# Fitting a minibinder to a DUF1579 protein

An isoleucine flanked by prolines sits in a loop of our target, a DUF1579 domain-containing protein from Myxococcia. That loop and its neighboring strands form the site for a 70-residue helical minibinder. All structures and outcomes here are computed predictions, with nothing measured in the lab.

Target sequence: MADTPSASRILESDAGTWDVEVEVRPIPGAAPQKSSGVSVNRIVGGRWLVSDFKNETSGFEGHGVYGWDATKGKYTGVWVDAMRSFLAVAEGDYDDATATMTLAAEAQLPDRVLRWREVTERLDEDTRVYRSIFVLPDGGEFETMTATYRRRRG

Starting binder: GEYEMNKKEKEELKEFVAELAEELGVDFDEELNPENLDIDDPDFPNKVYRVFKRMGFAGLETLLDFLASL

Predicted complex (target, then binder):
Amino acid sequence: MADTPSASRILESDAGTWDVEVEVRPIPGAAPQKSSGVSVNRIVGGRWLVSDFKNETSGFEGHGVYGWDATKGKYTGVWVDAMRSFLAVAEGDYDDATATMTLAAEAQLPDRVLRWREVTERLDEDTRVYRSIFVLPDGGEFETMTATYRRRRG
Amino acid sequence: GEYEMNKKEKEELKEFVAELAEELGVDFDEELNPENLDIDDPDFPNKVYRVFKRMGFAGLETLLDFLASL
């Protein structure tokens, strides 16, 4: 099954070097913890977005790989980072009307599954706003992270 | 719609973090001593997070596991 032109175009639009401002809320009710970093995103084989992120404030490092799964008709991805021992997997859809990618993400812990949503809004060609919304077993949700990406020029 | 922990959940979190801190033998300032945390303190969530940060990456991953159990 061939990739659609729009899926390739969406992923390609995320390529480049991005300056990232991050706010993390690790516990319900905690104040945001601010930091900054750089994301270097590149396209592999014309279809895979490979993202390398480094938080310059804390030294945090993470890596993601994202693509279009034509069999499922969904975007898919994986994420690993230096703070966690688990592999995150994600899948979801891009909504053209809102310019928003929404991925449902999961990670397997020893005795339970973490679930969260990753929502990335494309405000314009050079700006992305990412939000991570944690999903609790009772259906409660809280936003754990916001990251604002600005494309580096130069 | 932001999630807020109720009193029982905060007590469970306090007990959890105190047990983990004792197991790991991590040294804390008096203000951040897990045994002294007050669940009615408006700053309780921030103080709990600071305690977990002092326990390192293992502590932070364990915090995620705790939150997933709520």

Each mutant is built on the best design so far, the incumbent, and compared with it. Swaps are always in the binder, and target residues are marked as such.

## Glu61→Gln

Glu61→Gln, in helix 3, is expected to reduce affinity. The glutamate rests against target Ser85, hydrogen bonding to its side chain and backbone. Glutamine is similar in shape but uncharged, so it may accept those bonds less well. The mutant has no reliable pose in which to check.

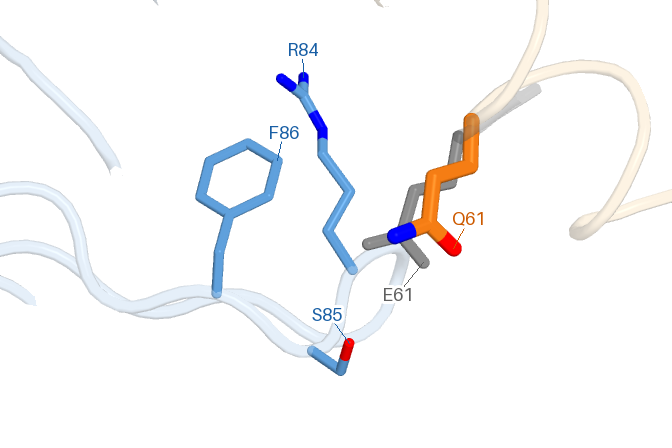
Glu61→Gln beside target Arg84, Ser85 and Phe86, with the old side chain gray, the new one orange and target residues blue. Each close-up shows one of several predicted models, with close polar atoms joined by dashes; the text counts only contacts that most of the models share.

## Glu2→Arg and Glu61→Gln

Pairing Glu2→Arg with Glu61→Gln is also expected to reduce affinity. Glu2, in the opening loop, only grazes target Arg25 and the stretch from Glu141 to Glu143. Where the arginine goes is uncertain, but this charge reversal does not rescue the glutamine swap.

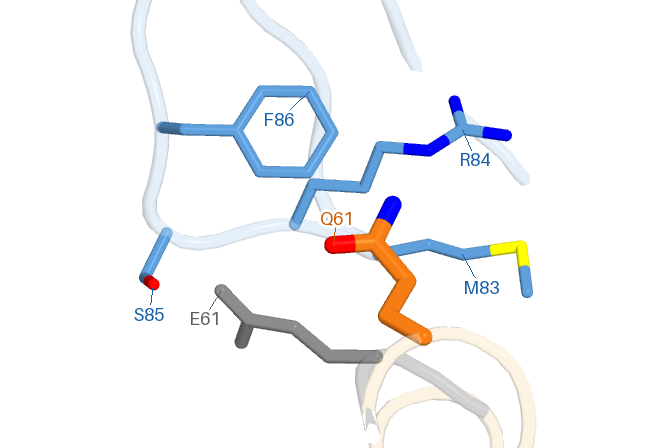
Glu61→Gln laid onto the earlier pose, near target Met83, Arg84, Ser85 and Phe86.

## Val48→Phe

Lower affinity is predicted for Val48→Phe in helix 2. The valine lies against target Ile27, the isoleucine between the prolines. Phenylalanine is hydrophobic too, which suggests its bulk or shape is the trouble, though the mutant cannot be placed with confidence.

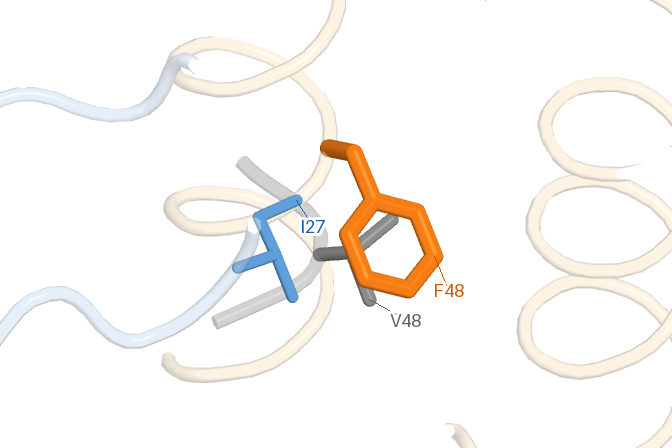
Val48→Phe next to target Ile27.

## Glu61→Gln, Phe66→Trp and Leu67→Phe

Together, Glu61→Gln, Phe66→Trp and Leu67→Phe are expected to enhance affinity, and these helix 3 swaps all carry forward.

Leu67 only skims the target, whereas Phe67 settles onto target Phe134 and Leu136, a hydrophobic surface suited to a broad ring. Trp66, like the phenylalanine before it, makes no lasting contact in this pose. Gln61 gives up the bonds to target Ser85 and just brushes target Met83. The contacts point to Phe67 as the likeliest contributor, but no mutant tests it alone.

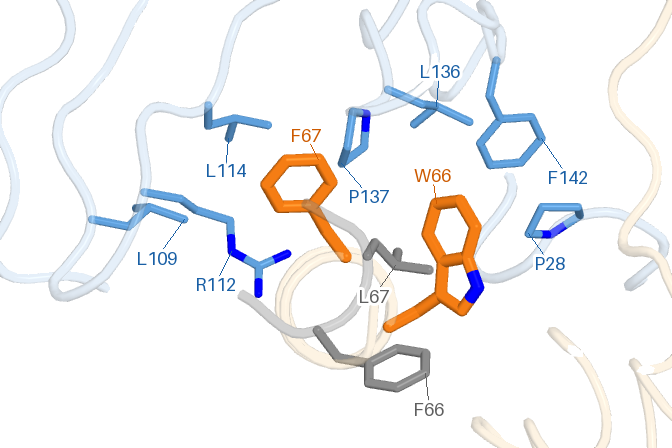
Leu67→Phe and Phe66→Trp with target Pro28, Leu114, Leu136 and Phe142.

## Leu63→Ala

Leu63→Ala is expected to enhance affinity and gives a new incumbent. In the middle of helix 3, leucine touches target Pro26, while the smaller alanine touches both Pro26 and Phe134. Its neighbors gain as well: binder Leu60 reaches target Val24 and Met145, and binder Leu64 meets target Met83. Trimming the side chain probably lets the whole helix sit closer.

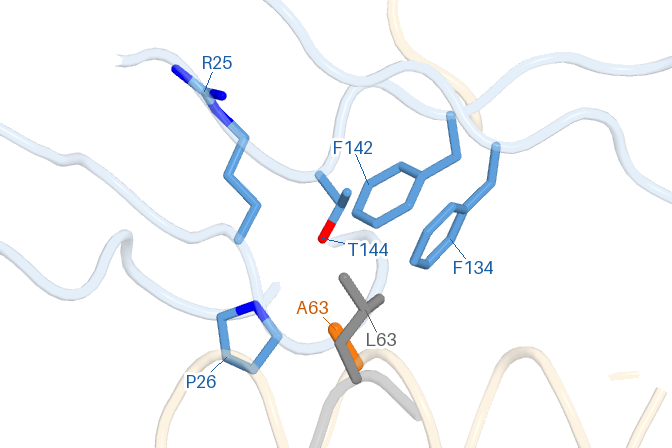
Leu63→Ala among target Pro26, Phe134, Phe142 and Thr144.

## Tyr3→Trp and Val48→Trp

A large drop in affinity is expected from Tyr3→Trp with Val48→Trp. Tyr3, in the opening loop, covers target Pro28, Leu136 and Phe142, while Val48 still meets target Ile27. No dependable pose emerges. Crowding at position 48 would agree with the phenylalanine result, but either tryptophan could be responsible.

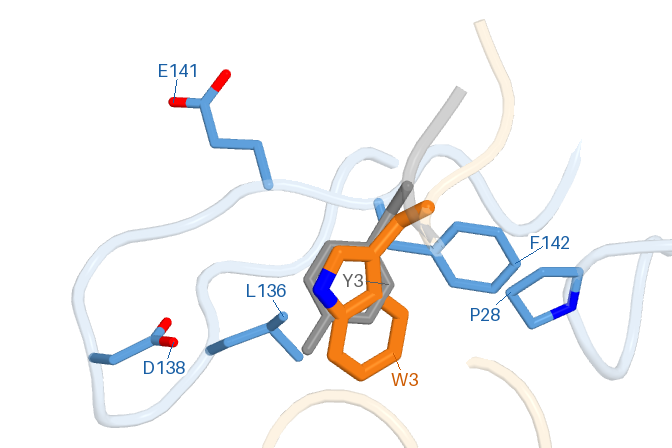
Tyr3→Trp near target Pro28, Leu136, Asp138 and Phe142.

## Asn46→Asp, Thr62→Ser, Trp66→Phe and Phe67→Leu

The mutant carrying Asn46→Asp, Thr62→Ser, Trp66→Phe and Phe67→Leu is expected to have much lower affinity.

In the incumbent, Trp66 now lies across target Pro28, Phe134, Leu136 and Phe142, and Phe67 covers target Leu114, Arg115 and Phe134 through Leu136. The mutant's pose shifts. Phe66 has no stable partner, Leu67 moves to target Pro28, Phe134 and Phe142, and Ser62 loses threonine's contact with target Pro26. Binder Leu60 also leaves target Val24 and Met145.

In helix 2, Asp46 keeps the hydrogen bond to the backbone of target Ala31, so disturbed packing along helix 3 seems the likelier cause.

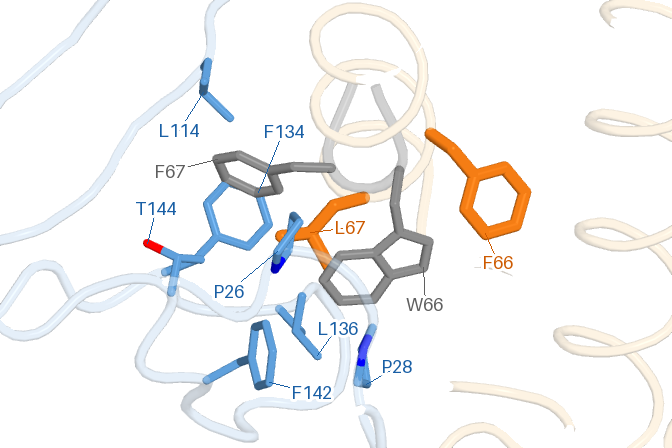
Phe67→Leu and Trp66→Phe with target Pro28, Leu114, Phe134, Leu136 and Phe142.

## Thr62→Ala and Ala68→Glu

Thr62→Ala plus Ala68→Glu is expected to reduce affinity sharply. Thr62 leans on target Pro26. Ala68, late in helix 3, touches target Leu114 and hydrogen bonds through its backbone to target Arg112. One swap shortens a packing side chain and the other adds charge, and without a trustworthy pose their effects cannot be separated.

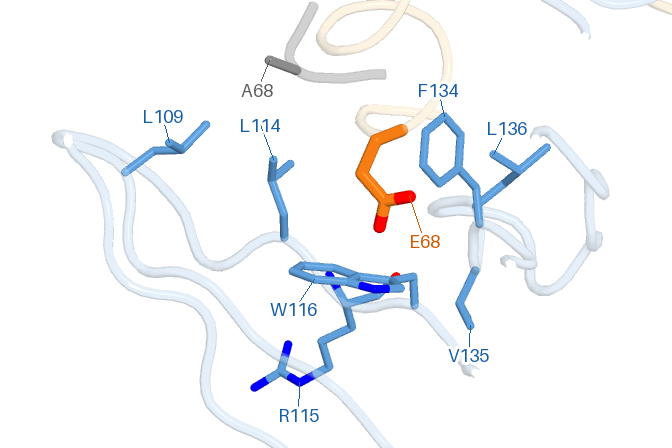
Ala68→Glu laid onto the earlier pose, near target Leu109, Leu114 and Trp116.

## Tyr3→Phe, Gln61→Glu, Phe67→Leu and Leu70→Pro

Predicted affinity falls steeply with Tyr3→Phe, Gln61→Glu, Phe67→Leu and Leu70→Pro. The mutant loses the ring that faces target Leu114 and Phe134, drops the Tyr3 hydroxyl and puts a charge beside target Met83. Proline may also distort the binder's tail, where Leu70 touches target Pro137 and bonds through its backbone to target Arg112. The pose is unresolved, so any of these could matter.

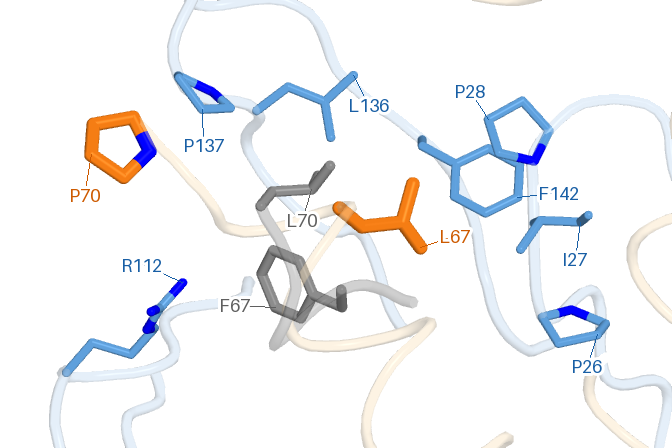
Phe67→Leu and Leu70→Pro with target Pro28, Arg112, Leu136 and Pro137.

## Leu13→Tyr and Leu60→Arg

Combining Leu13→Tyr and Leu60→Arg is expected to reduce affinity greatly. Leu13, in helix 1, only grazes target Ile27, but Leu60, early in helix 3, nestles among target Val24, Met83 and Met145. Burying a charge in that oily patch is plausibly costly, although no clear pose supports this and the tyrosine may contribute.

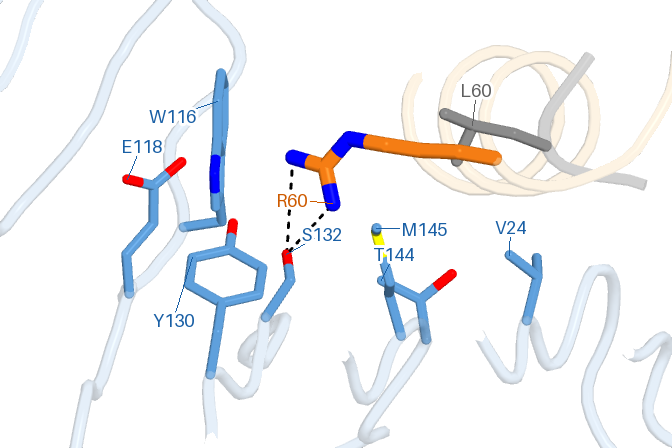
Leu60→Arg near target Val24, Trp116, Glu118 and Met145.

## Val48→Met, Gln61→Leu and Ala63→Trp

With Val48→Met, Gln61→Leu and Ala63→Trp, affinity is expected to fall a long way. Tryptophan is a huge substitute for the alanine tucked against target Pro26 and Phe134, and may prop the helix away. The other swaps alter the residues facing target Ile27 and Met83, however, and the mutant's placement is too uncertain to single one out.

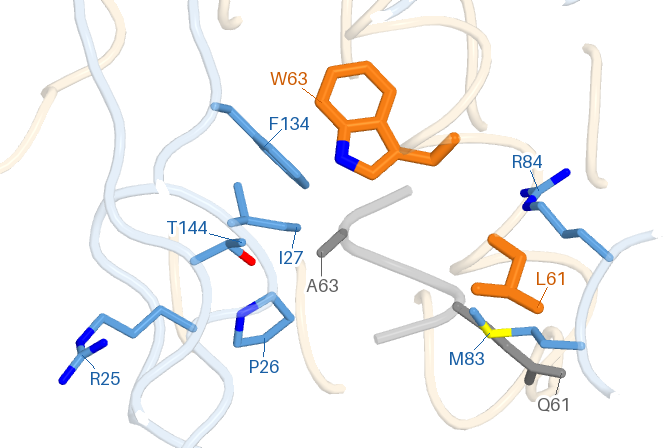
Ala63→Trp and Gln61→Leu laid onto the earlier pose, with target Pro26, Met83 and Phe134.

## Leu60→Tyr and Ala68→Glu

Leu60→Tyr with Ala68→Glu is expected to enhance affinity, and both join the incumbent.

Tyr60 keeps leucine's partners, target Val24, Met83 and Met145, and extends to target Phe134. Glu68 trades the backbone bond to target Arg112 for a salt bridge with target Arg84, laying its side chain along target Leu109 and Leu114. These gains apparently outweigh the contacts lost between binder Leu64 and target Phe134, and between binder Phe67 and target Arg115.

The same glutamate fared badly alongside Thr62→Ala, so a poor combination does not rule out each of its swaps.

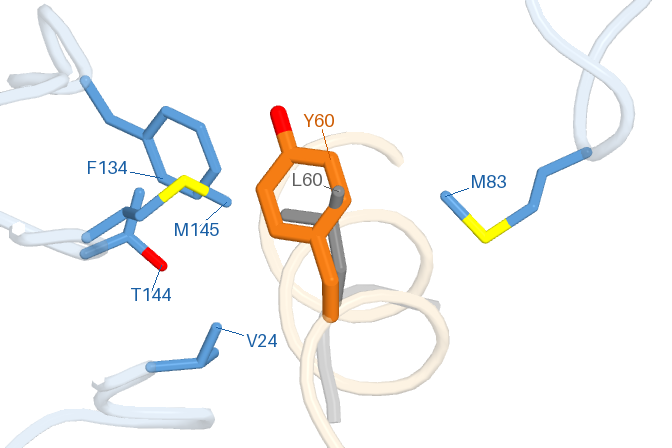
Leu60→Tyr among target Val24, Met83, Phe134 and Met145.

## Leu13→Ile, Leu64→Ile, Trp66→Gly and Glu68→Val

Leu13→Ile, Leu64→Ile, Trp66→Gly and Glu68→Val are expected to reduce affinity severely. Glycine removes the ring spanning target Ile27, Pro28, Phe134, Leu136 and Phe142, and valine cannot form a salt bridge with target Arg84. Glycine and the beta-branched isoleucine and valine also tend to suit helices less well. With no firm pose, lost contacts and less stable helices both remain possible causes.

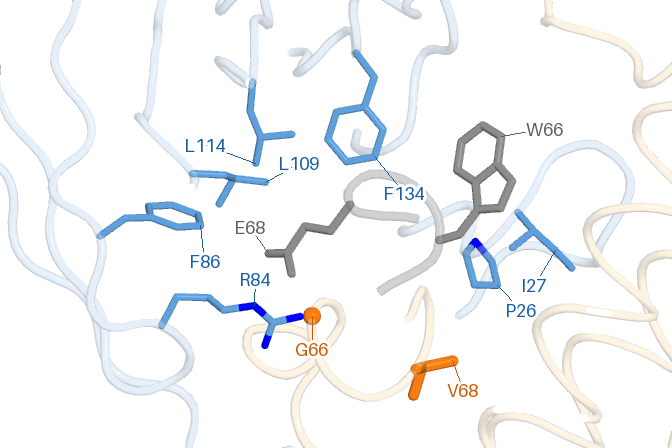
Glu68→Val and Trp66→Gly laid onto the earlier pose, near target Ile27, Arg84, Leu114 and Phe134.

## Ala63→Phe

On its own, Ala63→Phe is expected to reduce affinity. The new residue keeps target Pro26 and Phe134, adds target Phe142 and Thr144, and even forms a backbone hydrogen bond with that proline. Elsewhere, though, Tyr3 loses target Phe142, Trp66 loses target Phe134, and Glu68 no longer rests on target Arg84. As with leucine, bulk here seems to come at the expense of the surrounding interface.

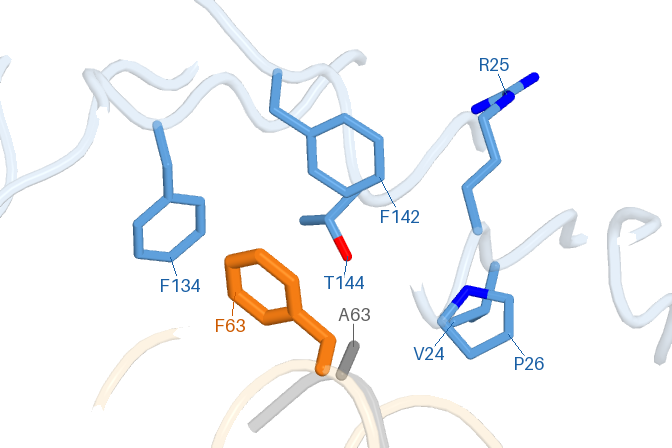
Ala63→Phe beside target Pro26, Phe134, Phe142 and Thr144.

## Pro45→His, Tyr60→Leu and Phe67→Trp

Much weaker affinity is predicted for Pro45→His, Tyr60→Leu and Phe67→Trp. Pro45, in helix 2, fits against target Gly29 and Ala30, while Tyr60 and Phe67 both touch target Phe134. Leucine at 60 served earlier incumbents, so suspicion falls more on the polar histidine or the enlarged ring at 67. There is no convincing pose to decide the matter.

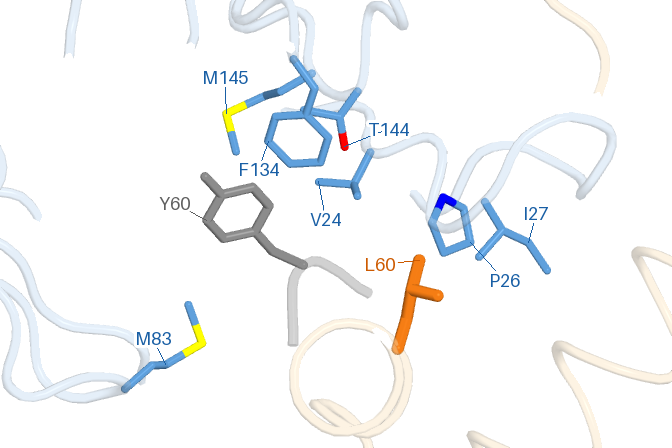
Tyr60→Leu laid onto the earlier pose, with target Val24, Met83, Phe134 and Met145.

## Asn46→Val, Leu64→Glu and Ser69→Tyr

The swaps Asn46→Val, Leu64→Glu and Ser69→Tyr are expected to reduce affinity heavily. Valine's side chain cannot replace asparagine's hydrogen bond to the backbone of target Ala31. Leu64 lies against target Met83 and Arg84, where glutamate might pair with the arginine but would offer less hydrophobic surface. Ser69 has no regular contact to lose. The mutant's position is unclear, leaving these readings tentative.

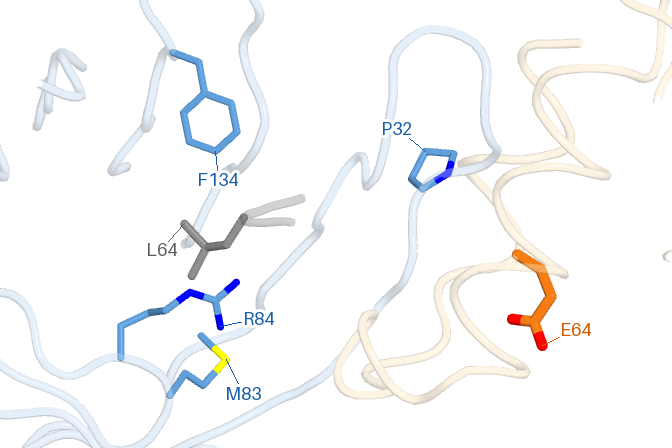
Leu64→Glu laid onto the earlier pose, near target Met83, Arg84 and Phe134.

## Gly1→Met, Glu9→Gln, Gly59→Ala and Leu64→Trp

Enhanced affinity is expected from Gly1→Met, Glu9→Gln, Gly59→Ala and Leu64→Trp, and all are kept.

Trp64 leaves target Met83, stays on Arg84 and reaches a hydrophobic cluster of target Phe86, Leu114, Trp116 and Phe134. Ala59 presses on target Val24, Pro26 and Gln33, which glycine hardly reached. In helix 1, Gln9 replaces a like-charge encounter with target Asp138 with a hydrogen bond. Met1 makes no consistent contact.

Meanwhile, binder Tyr60 leaves target Val24 for target Phe60 and Asp81, hydrogen bonding to the aspartate. Glu68 loses its packing against target Arg84 but retains the salt bridge. Several changes look helpful, and none can claim the gain alone.

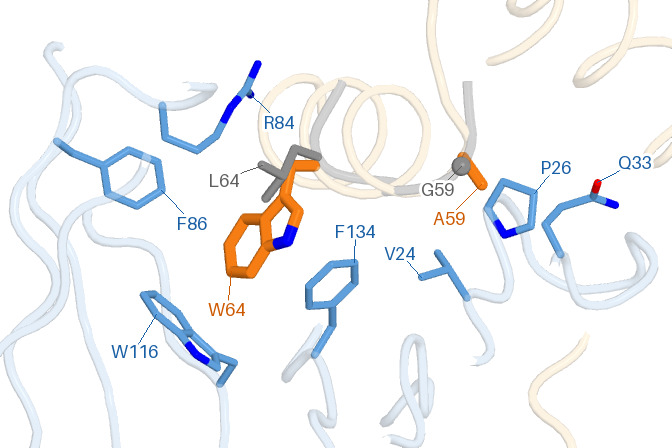
Leu64→Trp and Gly59→Ala with target Val24, Pro26, Arg84, Phe86, Trp116 and Phe134.

## The resulting design

This last mutant is the best overall, with a confidently modelled interface and predicted binding far better than the start.

Final binder: MEYEMNKKQKEELKEFVAELAEELGVDFDEELNPENLDIDDPDFPNKVYRVFKRMGFAAYQTAWDWFESL

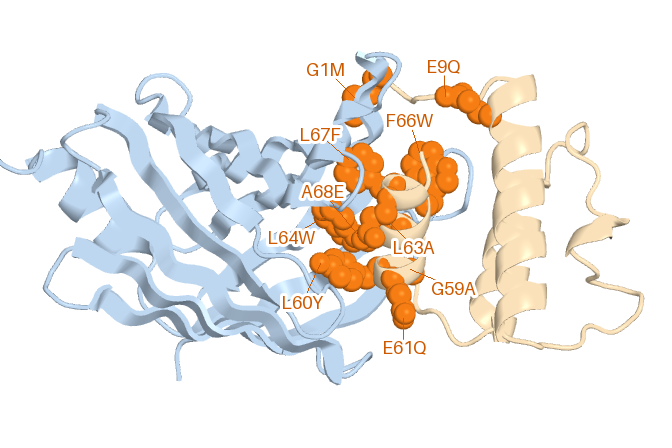
The final complex, with the target pale blue, the binder pale orange and side chains that differ from the start as orange spheres.

## What this target wants

The predictions favor aromatic side chains at binder positions 60, 64, 66 and 67 of helix 3. Tyr60 serves the mixed surface of target Asp81, Met83 and Met145, while Trp64, Trp66 and Phe67 surround target Phe134. These arrived in combinations, so the cleanest evidence concerns position 63, where alanine outperforms both leucine and phenylalanine. Ala59 and Thr62 join it as compact partners for target Pro26.

Around that core, the favored design holds the target's Ile27 loop with Tyr3, Pro45 and a modest hydrophobic residue at 48, plus a hydrogen bond from Asn46. Acidic side chains at 65 and 68 pair with target Arg84, and a neutral polar one at 9 faces target Asp138.

The predictions argue against bulk at 48 or 63. More tentatively, since the swaps came in groups, they disfavor charge at 60 or 64, trimming Thr62, and shrinking the side chains at 66 and 67.